The target was a putative transcriptional regulator from Eubacteriales.

Target sequence: MRNLIALKRKALGMTQEELASILKISRPYLSDLENGKYNVSGKLMLKIANALGCKVEEIFFDDTVNHAEQKPKAG

Starting antibody Fv, numbered sequentially along each chain: VH: QVQLVQSGAEVKKPGASVKVSCKVSGYTITDYAVHWVRQAPGKGLEWMGGFFAAVNRAIYAQKFQGRVTMTEDTSTDTAYMELSSLRSEDTAVYYCATTHFESKKRNAFDPWGRGTLVTVSS VL: QSALTQPPSASGSPGQSVTISCTGTSSDIGANDFVSWYQQHPGKAPKLMIYEVSNRPSGVPDRFSGSKSGNTASLTVSGLQAEDEADYYCSSRPFLKPEYVFGTGTKVTVL

Computed backbone of the complex, before any changes:
């Protein structure tokens, strides 16, 4: 799963430590998430999106699926 | 090299609104967050808010919540700050200034515009 | 959101050193390193002198230095020169807040 967590976080001037604190996860775990090392749960995707003030689909995408034909659910 | 060119001085009456512009030249506005900082005569610097183009989000200081709107036009690389319900105490120089989120200076203001004087008088 | 506290004035003779304090809360200063310092001459826009506590941007003389201890950041101007007479402001981006706060400002006079 590709993501734009690091890009969106940096755009707000946030450190990994700050975002990890908001999400109540460790900074090393956030670093791994940013580098695409895990499939992120739907619940965690929503927490990340809310913390960054973005929609889930603005941050997370799967390049094995044609997004034009599969509308991301709200939430 | 990034330059910030602000619109000219304004004279307004109490109760009016003012819209100040800040054109970013040299780079695209989406590489930056554009912040607005004001300074009343003889007073210190006061952060009003900023627009973070990469996340399409405005964040305002609590003092100005409900009176200020910050927007950007990416087709002209121009940021705007509109302050409504003007009072005499809103007389100030209004600066735009940028933070560059891929820079080591990402939480420091560099560069600054030269400022726009807004005078609110009857 | 309270402004960061700075002394209203400081002075020194040419060649001496002046240190300006900037005090906030743990959230303002202690918890991260996003303290910046700005110099402002009369009628001019502020100029960035120090970012991230102690780093000088290109073109700022090495007689300007910054530090932090606990919830207090400091700007030191050594080898004081006439052109250093200006107002100086600190700023921070508090921990967990995408907001910015300025200090109350310090007028530096070169005697």
């Amino acid at each position: 799963m590709r993501n734009l967590i690091a890009l969106k976080r940096k755009a707000l001037g946030m450190t990994q430590e700050e975002l990890a604190s908001i999400l109540k996860i460790s900074r090393p775990y956030l670093s791994d998430l940013e580098n695409g090392k895990y499939n992120v749960s739907g619940k965690l995707m929503l927490k990340i999106a809310n913390a960054l003030g973005c929609k889930v689909e603005e941050i997370f995408f799967d390049d094995t699926v044609n997004h034009a034909e599969q509308k991301p659910k709200a939430g | 090299q990034v330059q910030l060119v602000q619109s000219g001085a304004e004279v307004k009456k109490p109760g009016a609104s003012v819209k100040v512009s800040c054109k970013v030249s040299g780079y695209t506005i989406t590489d930056y967050a554009v912040h607005w900082v004001r300074q009343a005569p003889g007073k210190g610097l006061e952060w009003m808010g900023g627009f973070f183009a990469a996340v399409n989000r405005a964040i305002y200081a609590q003092k100005f919540q409900g009176r200020v709107t910050m927007t950007e036009d990416t087709s002209t690389d121009t940021a705007y700050m509109e302050l409504s319900s003007l009072r005499s105490e809103d007389t100030a120089v209004y600066y735009c200034a940028t933070t560059h989120f891929e820079s080591k200076k990402r939480n420091a203001f560099d560069p600054w515009g030269r400022g726009t004087l807004v005078t609110v008088s009857s | 959101q309270s402004a960061l506290t700075q002394p209203p004035s400081a002075s020194g003779s040419p060649g001496q050193s002046v240190t300006i304090s900037c005090t906030g809360t743990s959230s303002d200063i202690g918890a991260n390193d996003f303290v910046s310092w700005y110099q402002q001459h009369p009628g001019k826009a502020p100029k960035l002198m120090i970012y991230e506590v102690s780093n000088r941007p290109s073109g700022v003389p090495d007689r300007f230095s910054g530090s932090k201890s606990g919830n207090t950041a400091s700007l030191t101007v050594s080898g004081l020169q006439a052109e250093d007479e200006a107002d100086y402001y600190c700023s921070s981006r508090p921990f967990l807040k995408p907001e910015y706060v300025f200090g109350t400002g310090t007028k530096v006079t070169v005697l």

All structures and outcomes below came from computer prediction, and nothing was measured in the laboratory.

## Mutant 1

Changing heavy phenylalanine 52 to tyrosine and heavy lysine 105 to alanine gave a predicted loss against the starting design, which was retained. Heavy Phe52, in CDR-H2, had rested against target Leu12, while heavy Lys105 had no consistent contact. The mutant could not be placed reliably on the target. A hydroxyl may be unwelcome beside that leucine, although neither mutation was tested alone.

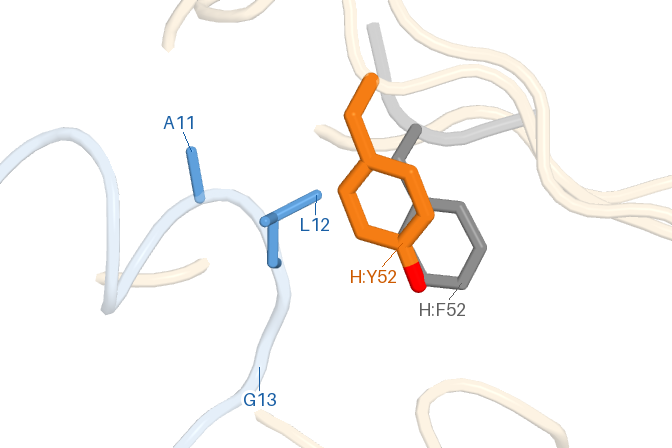
Heavy phenylalanine 52 to tyrosine near target Ala11, Leu12 and Gly13, with the old side chain gray, the new one orange and target residues blue. These views use one predicted model apiece and draw its polar contacts as dashes; a bond that most other predictions lack is treated as absent in the text.

## Mutant 2

Heavy alanine 53 to serine, heavy glutamate 102 to lysine and light phenylalanine 95 to tryptophan together produced a predicted gain and were carried forward. In CDR-L3, light Phe95 had lain against target Glu18, and the larger tryptophan ring also reached Glu17. Heavy position 102 gave up marginal contact with target Leu7 and Lys10, and heavy position 53 made no steady contact either way. Broader packing is a plausible but unisolated cause.

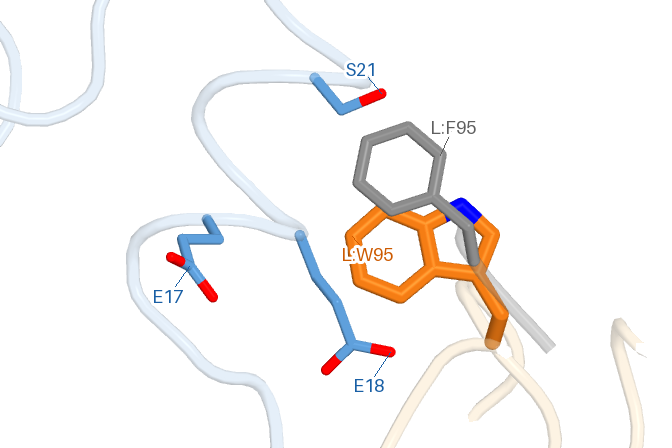
Light phenylalanine 95 to tryptophan beside target Glu17, Glu18 and Ser21.

## Mutant 3

With heavy threonine 30 to arginine and light alanine 31 to glycine, the prediction was essentially unchanged, and mutant 2 remained the best design so far. Neither position, in CDR-H1 and CDR-L1 respectively, engaged the target consistently before or after mutation.

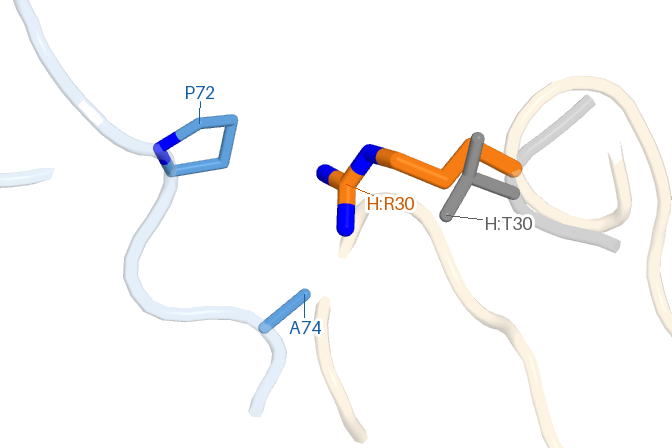
Heavy threonine 30 to arginine near target Pro72 and Ala74.

## Mutant 4

A predicted loss followed from heavy phenylalanine 52 to tyrosine, heavy arginine 57 to tryptophan and light tryptophan 95 to methionine, so none was kept. The mutations altered the ring on target Leu12, an arginine that grazed target Leu12 and Ala51 to Gly53, and the ring on target Glu17 and Glu18. No dependable binding pose emerged to distinguish their effects.

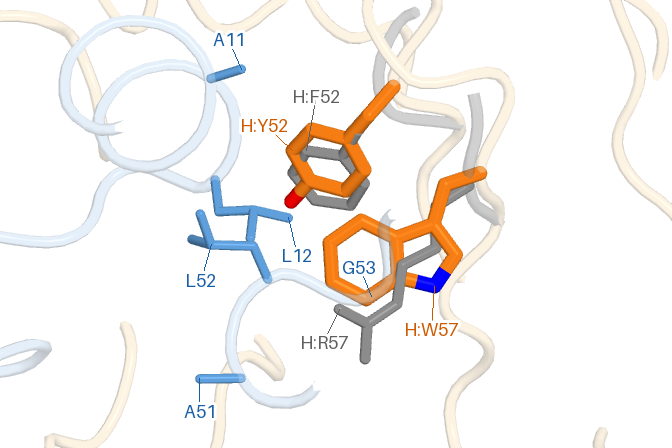
Heavy arginine 57 to tryptophan and phenylalanine 52 to tyrosine, overlaid on the earlier pose near target Leu12, Ala51, Leu52 and Gly53.

## Mutant 5

Heavy phenylalanine 52 to leucine with heavy arginine 57 to tyrosine also brought a predicted loss and was discarded. The placement on the target was again uncertain. Since leucine is nonpolar, target Leu12 may favor the shape of phenylalanine as well as its hydrophobicity, but replacing heavy Arg57 could equally have been responsible.

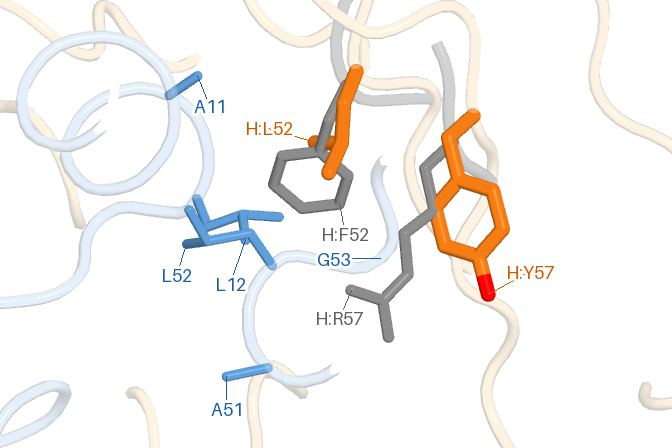
Heavy arginine 57 to tyrosine and phenylalanine 52 to leucine, overlaid on the earlier pose near target Leu12, Ala51, Leu52 and Gly53.

## Mutant 6

The combination of heavy serine 53 to arginine, light arginine 93 to leucine and light leucine 96 to isoleucine caused a large predicted loss and was dropped. Light Arg93 had formed a salt bridge with target Glu18 and a hydrogen bond to the Gly13 backbone, neither of which a leucine side chain can supply. Light Leu96 had packed against target Glu18 and Ile22, and its backbone had hydrogen bonded to Glu18. Heavy Ser53 had no stable contact. The mutant's own pose was unresolved.

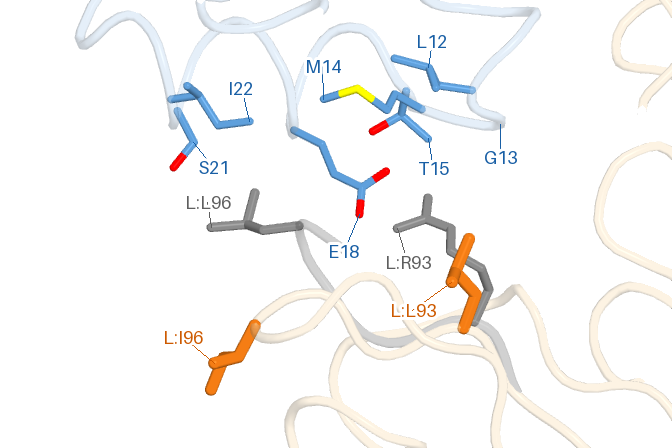
Light arginine 93 to leucine and leucine 96 to isoleucine, overlaid on the earlier pose near target Gly13, Glu18 and Ile22.

## Mutant 7

Heavy isoleucine 29 to phenylalanine, heavy threonine 30 to arginine and light glutamate 99 to alanine yielded a predicted gain, making this the best design so far. None of the old residues had a steady contact, and light Ala99 made none. Heavy Phe29 now lay against Gln70 and Pro72 near the target's C-terminus, and heavy Arg30 against Lys73 despite their like charges. The arginine had brought no gain in mutant 3, suggesting that the other mutations or the combination mattered.

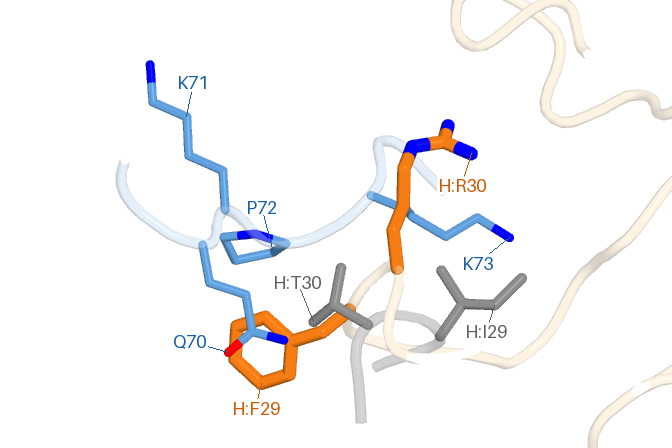
Heavy isoleucine 29 to phenylalanine and threonine 30 to arginine beside target Gln70 to Lys73.

## Mutant 8

For heavy tyrosine 27 to proline, light phenylalanine 34 to valine and light arginine 93 to phenylalanine, the predicted loss was large, and mutant 7 was retained. Heavy Tyr27 had only brushed target Lys73, whereas light Phe34 had covered Thr15 and light Arg93 had linked Gly13 and Glu18. No reliable pose was found, perhaps because valine has less reach and phenylalanine cannot make the arginine's polar bonds.

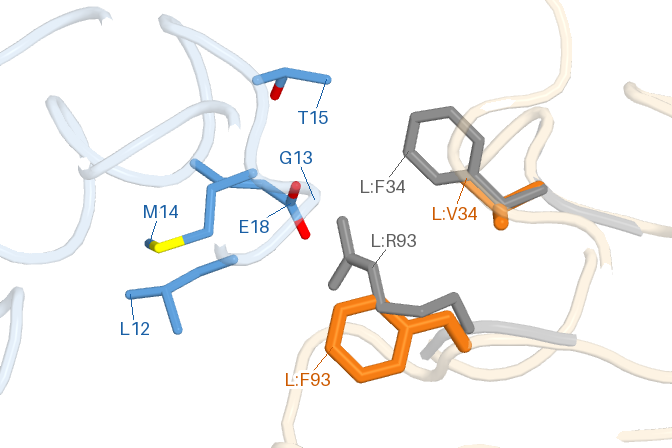
Light arginine 93 to phenylalanine and phenylalanine 34 to valine, overlaid on the earlier pose near target Gly13, Thr15 and Glu18.

## Mutant 9

Heavy alanine 54 to lysine, heavy histidine 100 to asparagine and light asparagine 32 to histidine were rejected after a large predicted loss. Heavy Lys54 kept the backbone hydrogen bond to target Lys8 and added packing against Ala11 and Gln70. Light position 32 lost a faint contact with target Glu18, and heavy position 100 remained without a steady partner. Elsewhere, heavy Asn107 lost its hydrogen bond to the target Gly13 backbone and light Leu96 left target Ile22, suggesting a shifted interface.

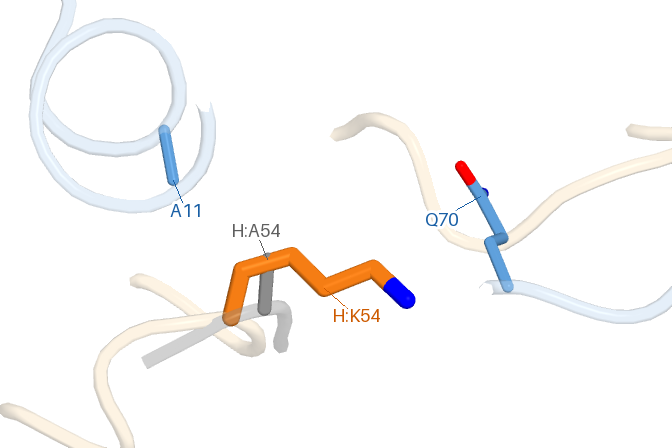
Heavy alanine 54 to lysine beside target Ala11 and Gln70.

## Mutant 10

Heavy alanine 54 to lysine and light asparagine 32 to histidine, on their own, still gave a large predicted loss and were not kept. The heavy position 100 mutation was therefore unnecessary for the decline. Heavy Lys54 retained the backbone bond and met target Ala11, and light Pro98 reached target Leu12, but light His32 had no steady contact and the bond from heavy Asn107 disappeared again. A long cation near target Lys8 may fit poorly, though the histidine could not be excluded.

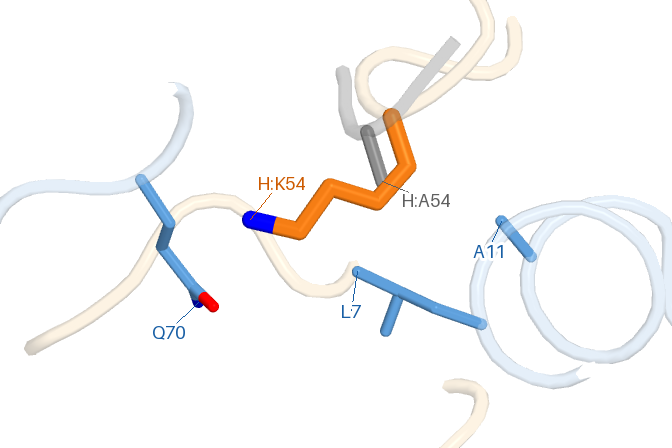
Heavy alanine 54 to lysine near target Leu7, Ala11 and Gln70.

## Mutant 11

Changing heavy phenylalanine 29 to methionine, heavy arginine 30 to serine and light phenylalanine 34 to arginine led to a predicted loss, leaving mutant 7 in place. Both heavy positions lost their contacts near the target's C-terminus. Light position 34 traded packing on target Thr15 for a salt bridge with Glu18. Light Arg93 lost its own bridge to that glutamate, while gaining a hydrogen bond to the target Leu12 backbone and packing against Gly13. The new arginine thus appeared to displace an existing charge pair.

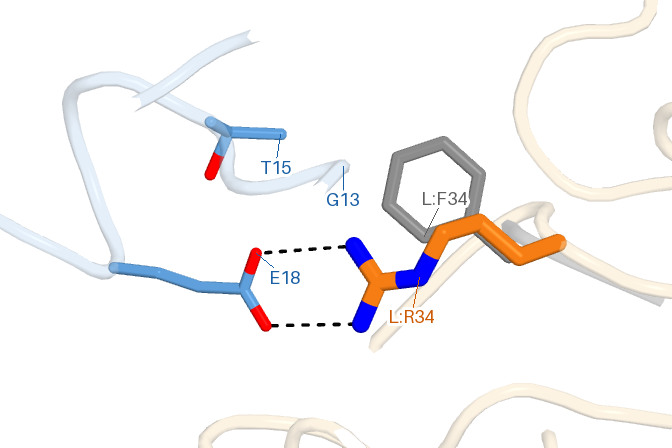
Light phenylalanine 34 to arginine beside target Gly13, Thr15 and Glu18.

## Mutant 12

A predicted gain accompanied light asparagine 55 to lysine and light proline 94 to isoleucine, and both were adopted. Light position 55, in CDR-L2, had no regular contact, and light position 94 only skimmed target Glu18 before and after. Light Pro98, however, now packed against target Leu12. Replacing the proline may have let CDR-L3 settle differently, but the mutated residues' own contacts did not explain the gain.

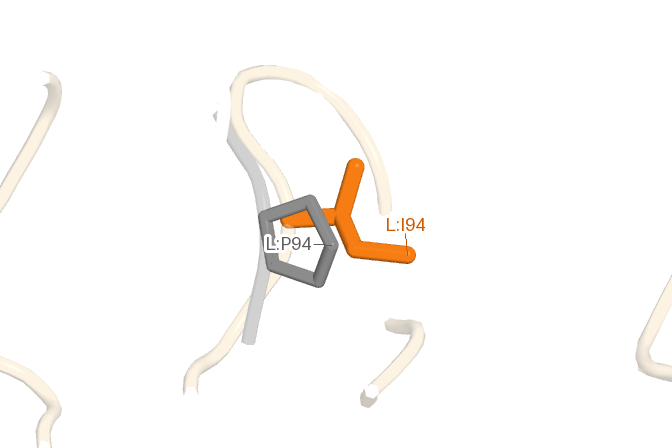
Light proline 94 to isoleucine, with no target residue near enough to be drawn.

## Mutant 13

Heavy arginine 57 to glutamine and light isoleucine 94 to asparagine resulted in a large predicted loss and were set aside. In the best design so far, heavy Arg57 hydrogen bonded to the target Leu52 backbone and rested against Gly53, while light Ile94 had little contact with target Glu18. Shorter, neutral glutamine might not sustain that bond, but the pose was too uncertain to tell.

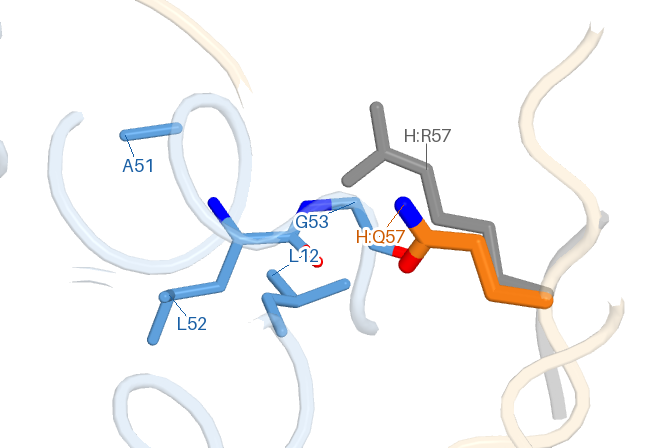
Heavy arginine 57 to glutamine, overlaid on the earlier pose near target Leu12, Ala51, Leu52 and Gly53.

## Mutant 14

Introducing heavy phenylalanine 101 to tryptophan and light isoleucine 94 to tyrosine gave a predicted loss, so mutant 12 stood. In CDR-H3, the tryptophan covered target Leu7, Lys10 and Ala11 as the phenylalanine had, and light Tyr94 still only grazed target Glu18. The extra bulk reached no new partners, and the contacts left the loss unexplained.

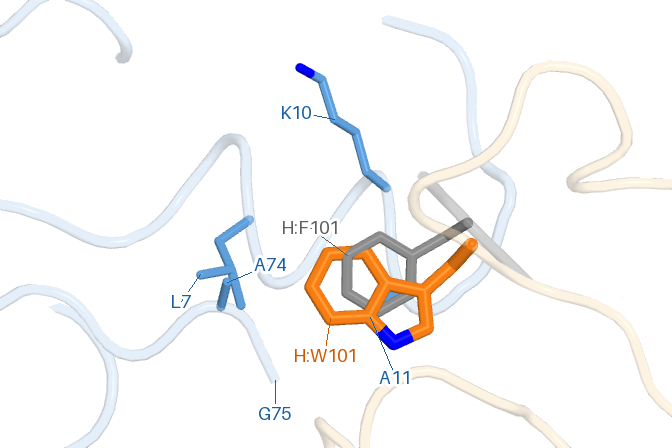
Heavy phenylalanine 101 to tryptophan beside target Leu7, Lys10 and Ala11.

## Mutant 15

The pair heavy phenylalanine 29 to aspartate and heavy phenylalanine 52 to tyrosine incurred a large predicted loss and was abandoned. Heavy Phe29 had been lying against target Lys71 and Pro72, and heavy Phe52 against Leu12. Both mutations added polarity at packing contacts, which may explain why no trustworthy pose was obtained.

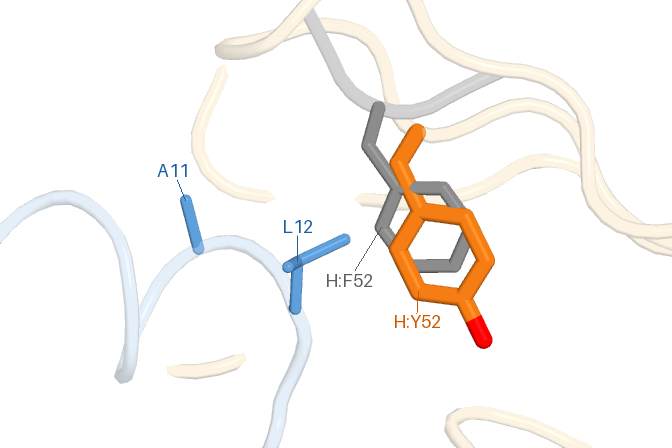
Heavy phenylalanine 52 to tyrosine near target Ala11 and Leu12.

## Mutant 16

Heavy phenylalanine 101 to tyrosine, light arginine 93 to glycine and light proline 98 to aspartate together produced a large predicted loss, and none was retained. The mutant could not be positioned with confidence. Glycine removed the side chain that had bound target Gly13 and Glu18, aspartate put a charge where proline had met Leu12, and tyrosine added a hydroxyl to the ring on Leu7, Lys10 and Ala11. Any of these could have contributed.

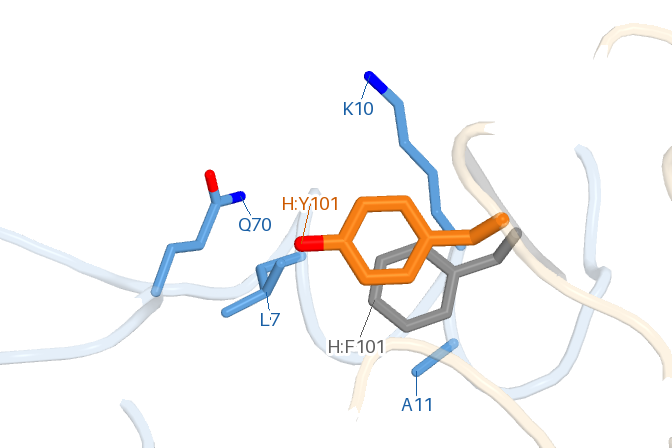
Heavy phenylalanine 101 to tyrosine, overlaid on the earlier pose near target Leu7, Lys10 and Ala11.

## Mutant 17

With heavy tyrosine 32 to lysine, heavy asparagine 107 to aspartate and light phenylalanine 34 to leucine, there was a large predicted loss, and mutant 12 remained the best design so far. Heavy Tyr32 and Asn107 had made only glancing contact with target Lys73 and Gly13, respectively, while light Phe34 had packed against Thr15. The pose became indeterminate. Possible causes included the missing ring at light position 34 and new charges unsuited to a lysine or a backbone carbonyl.

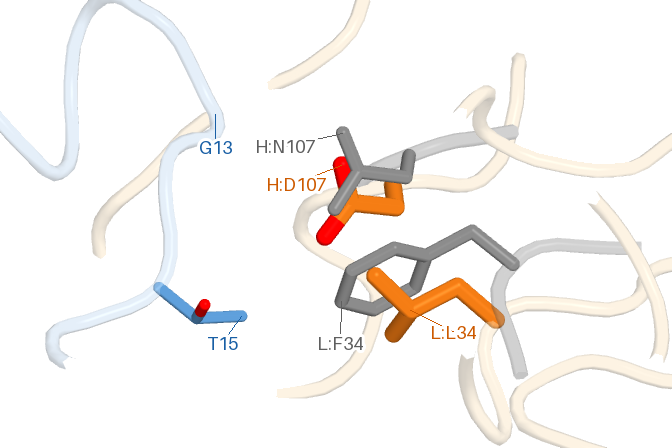
Light phenylalanine 34 to leucine and heavy asparagine 107 to aspartate near target Gly13 and Thr15.

## Mutant 18

Heavy arginine 106 to proline and light tyrosine 100 to phenylalanine delivered a predicted gain and were kept. Neither position contacted the target steadily before or after, but the neighboring heavy Asn107 now packed against target Gly13. Proline may have stiffened CDR-H3 in a favorable shape, although its effect was not separated from that of light Phe100.

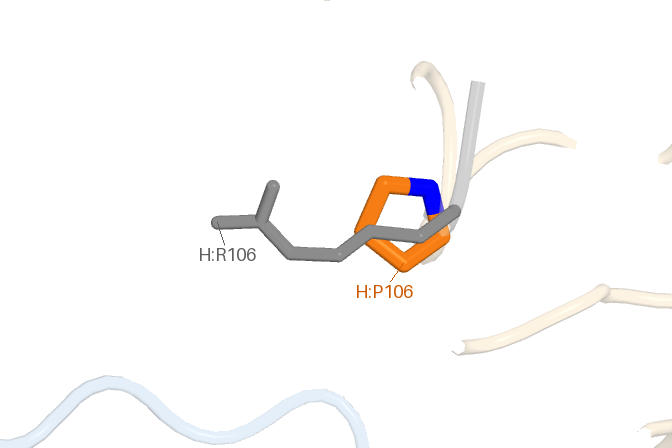
Heavy arginine 106 to proline, with no target residue close enough to be shown.

## Final design and target preferences

Mutant 18 was the best overall, with a confidently modelled interface and a large predicted gain over the start. It combined the mutations of mutants 2, 7, 12 and 18.

Final sequence: VH: QVQLVQSGAEVKKPGASVKVSCKVSGYTFRDYAVHWVRQAPGKGLEWMGGFFSAVNRAIYAQKFQGRVTMTEDTSTDTAYMELSSLRSEDTAVYYCATTHFKSKKPNAFDPWGRGTLVTVSS VL: QSALTQPPSASGSPGQSVTISCTGTSSDIGANDFVSWYQQHPGKAPKLMIYEVSKRPSGVPDRFSGSKSGNTASLTVSGLQAEDEADYYCSSRIWLKPAFVFGTGTKVTVL

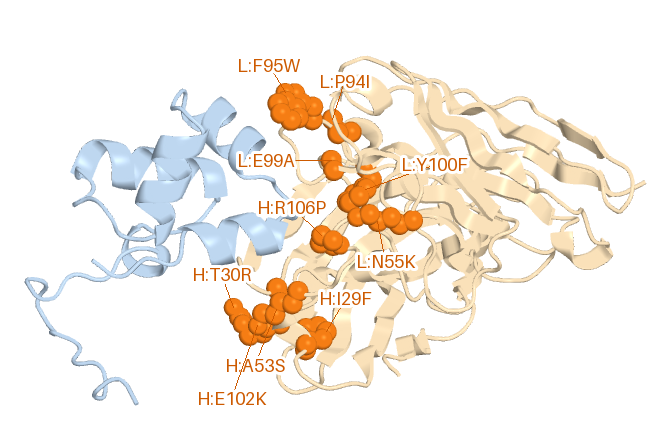
The final complex, with the target pale blue, the binder pale orange and side chains differing from the start as orange spheres.

The predictions favored nonpolar side chains against the target helix running through Leu7 to Leu12. Heavy Phe52 and light Pro98 met Leu12, heavy Val55 met Lys8, Leu12 and Cys54, and heavy Phe101 covered Leu7, Lys10 and Ala11. Small heavy Ala54 bonded to Lys8 through its backbone. On the adjoining loop and helix, the favored residues were aromatic light Phe34 at Thr15, broad light Trp95 over Glu17 and Glu18, and light Leu96 against Glu18 and Ile22.

The favored polar contacts were light Arg93 bridging Glu18 and the Gly13 backbone, heavy Asn107 bonding to that same backbone, and heavy Arg57 bonding to the backbone of Leu52. Contacts near the target's C-terminus seemed less dependable, since they were absent from the final interface, where heavy Arg30 sat near the like-charged Lys8.

The predictions argued against replacing heavy Phe52, Arg57 or Phe101, or light Phe34 or Arg93, even with similar residues. They also disfavored a second arginine competing for Glu18 and heavy Lys54 paired with light His32. Because mutations always came in groups, these preferences remained inferences. The later predicted gains came from loop positions with little direct contact, with the main interface residues left intact.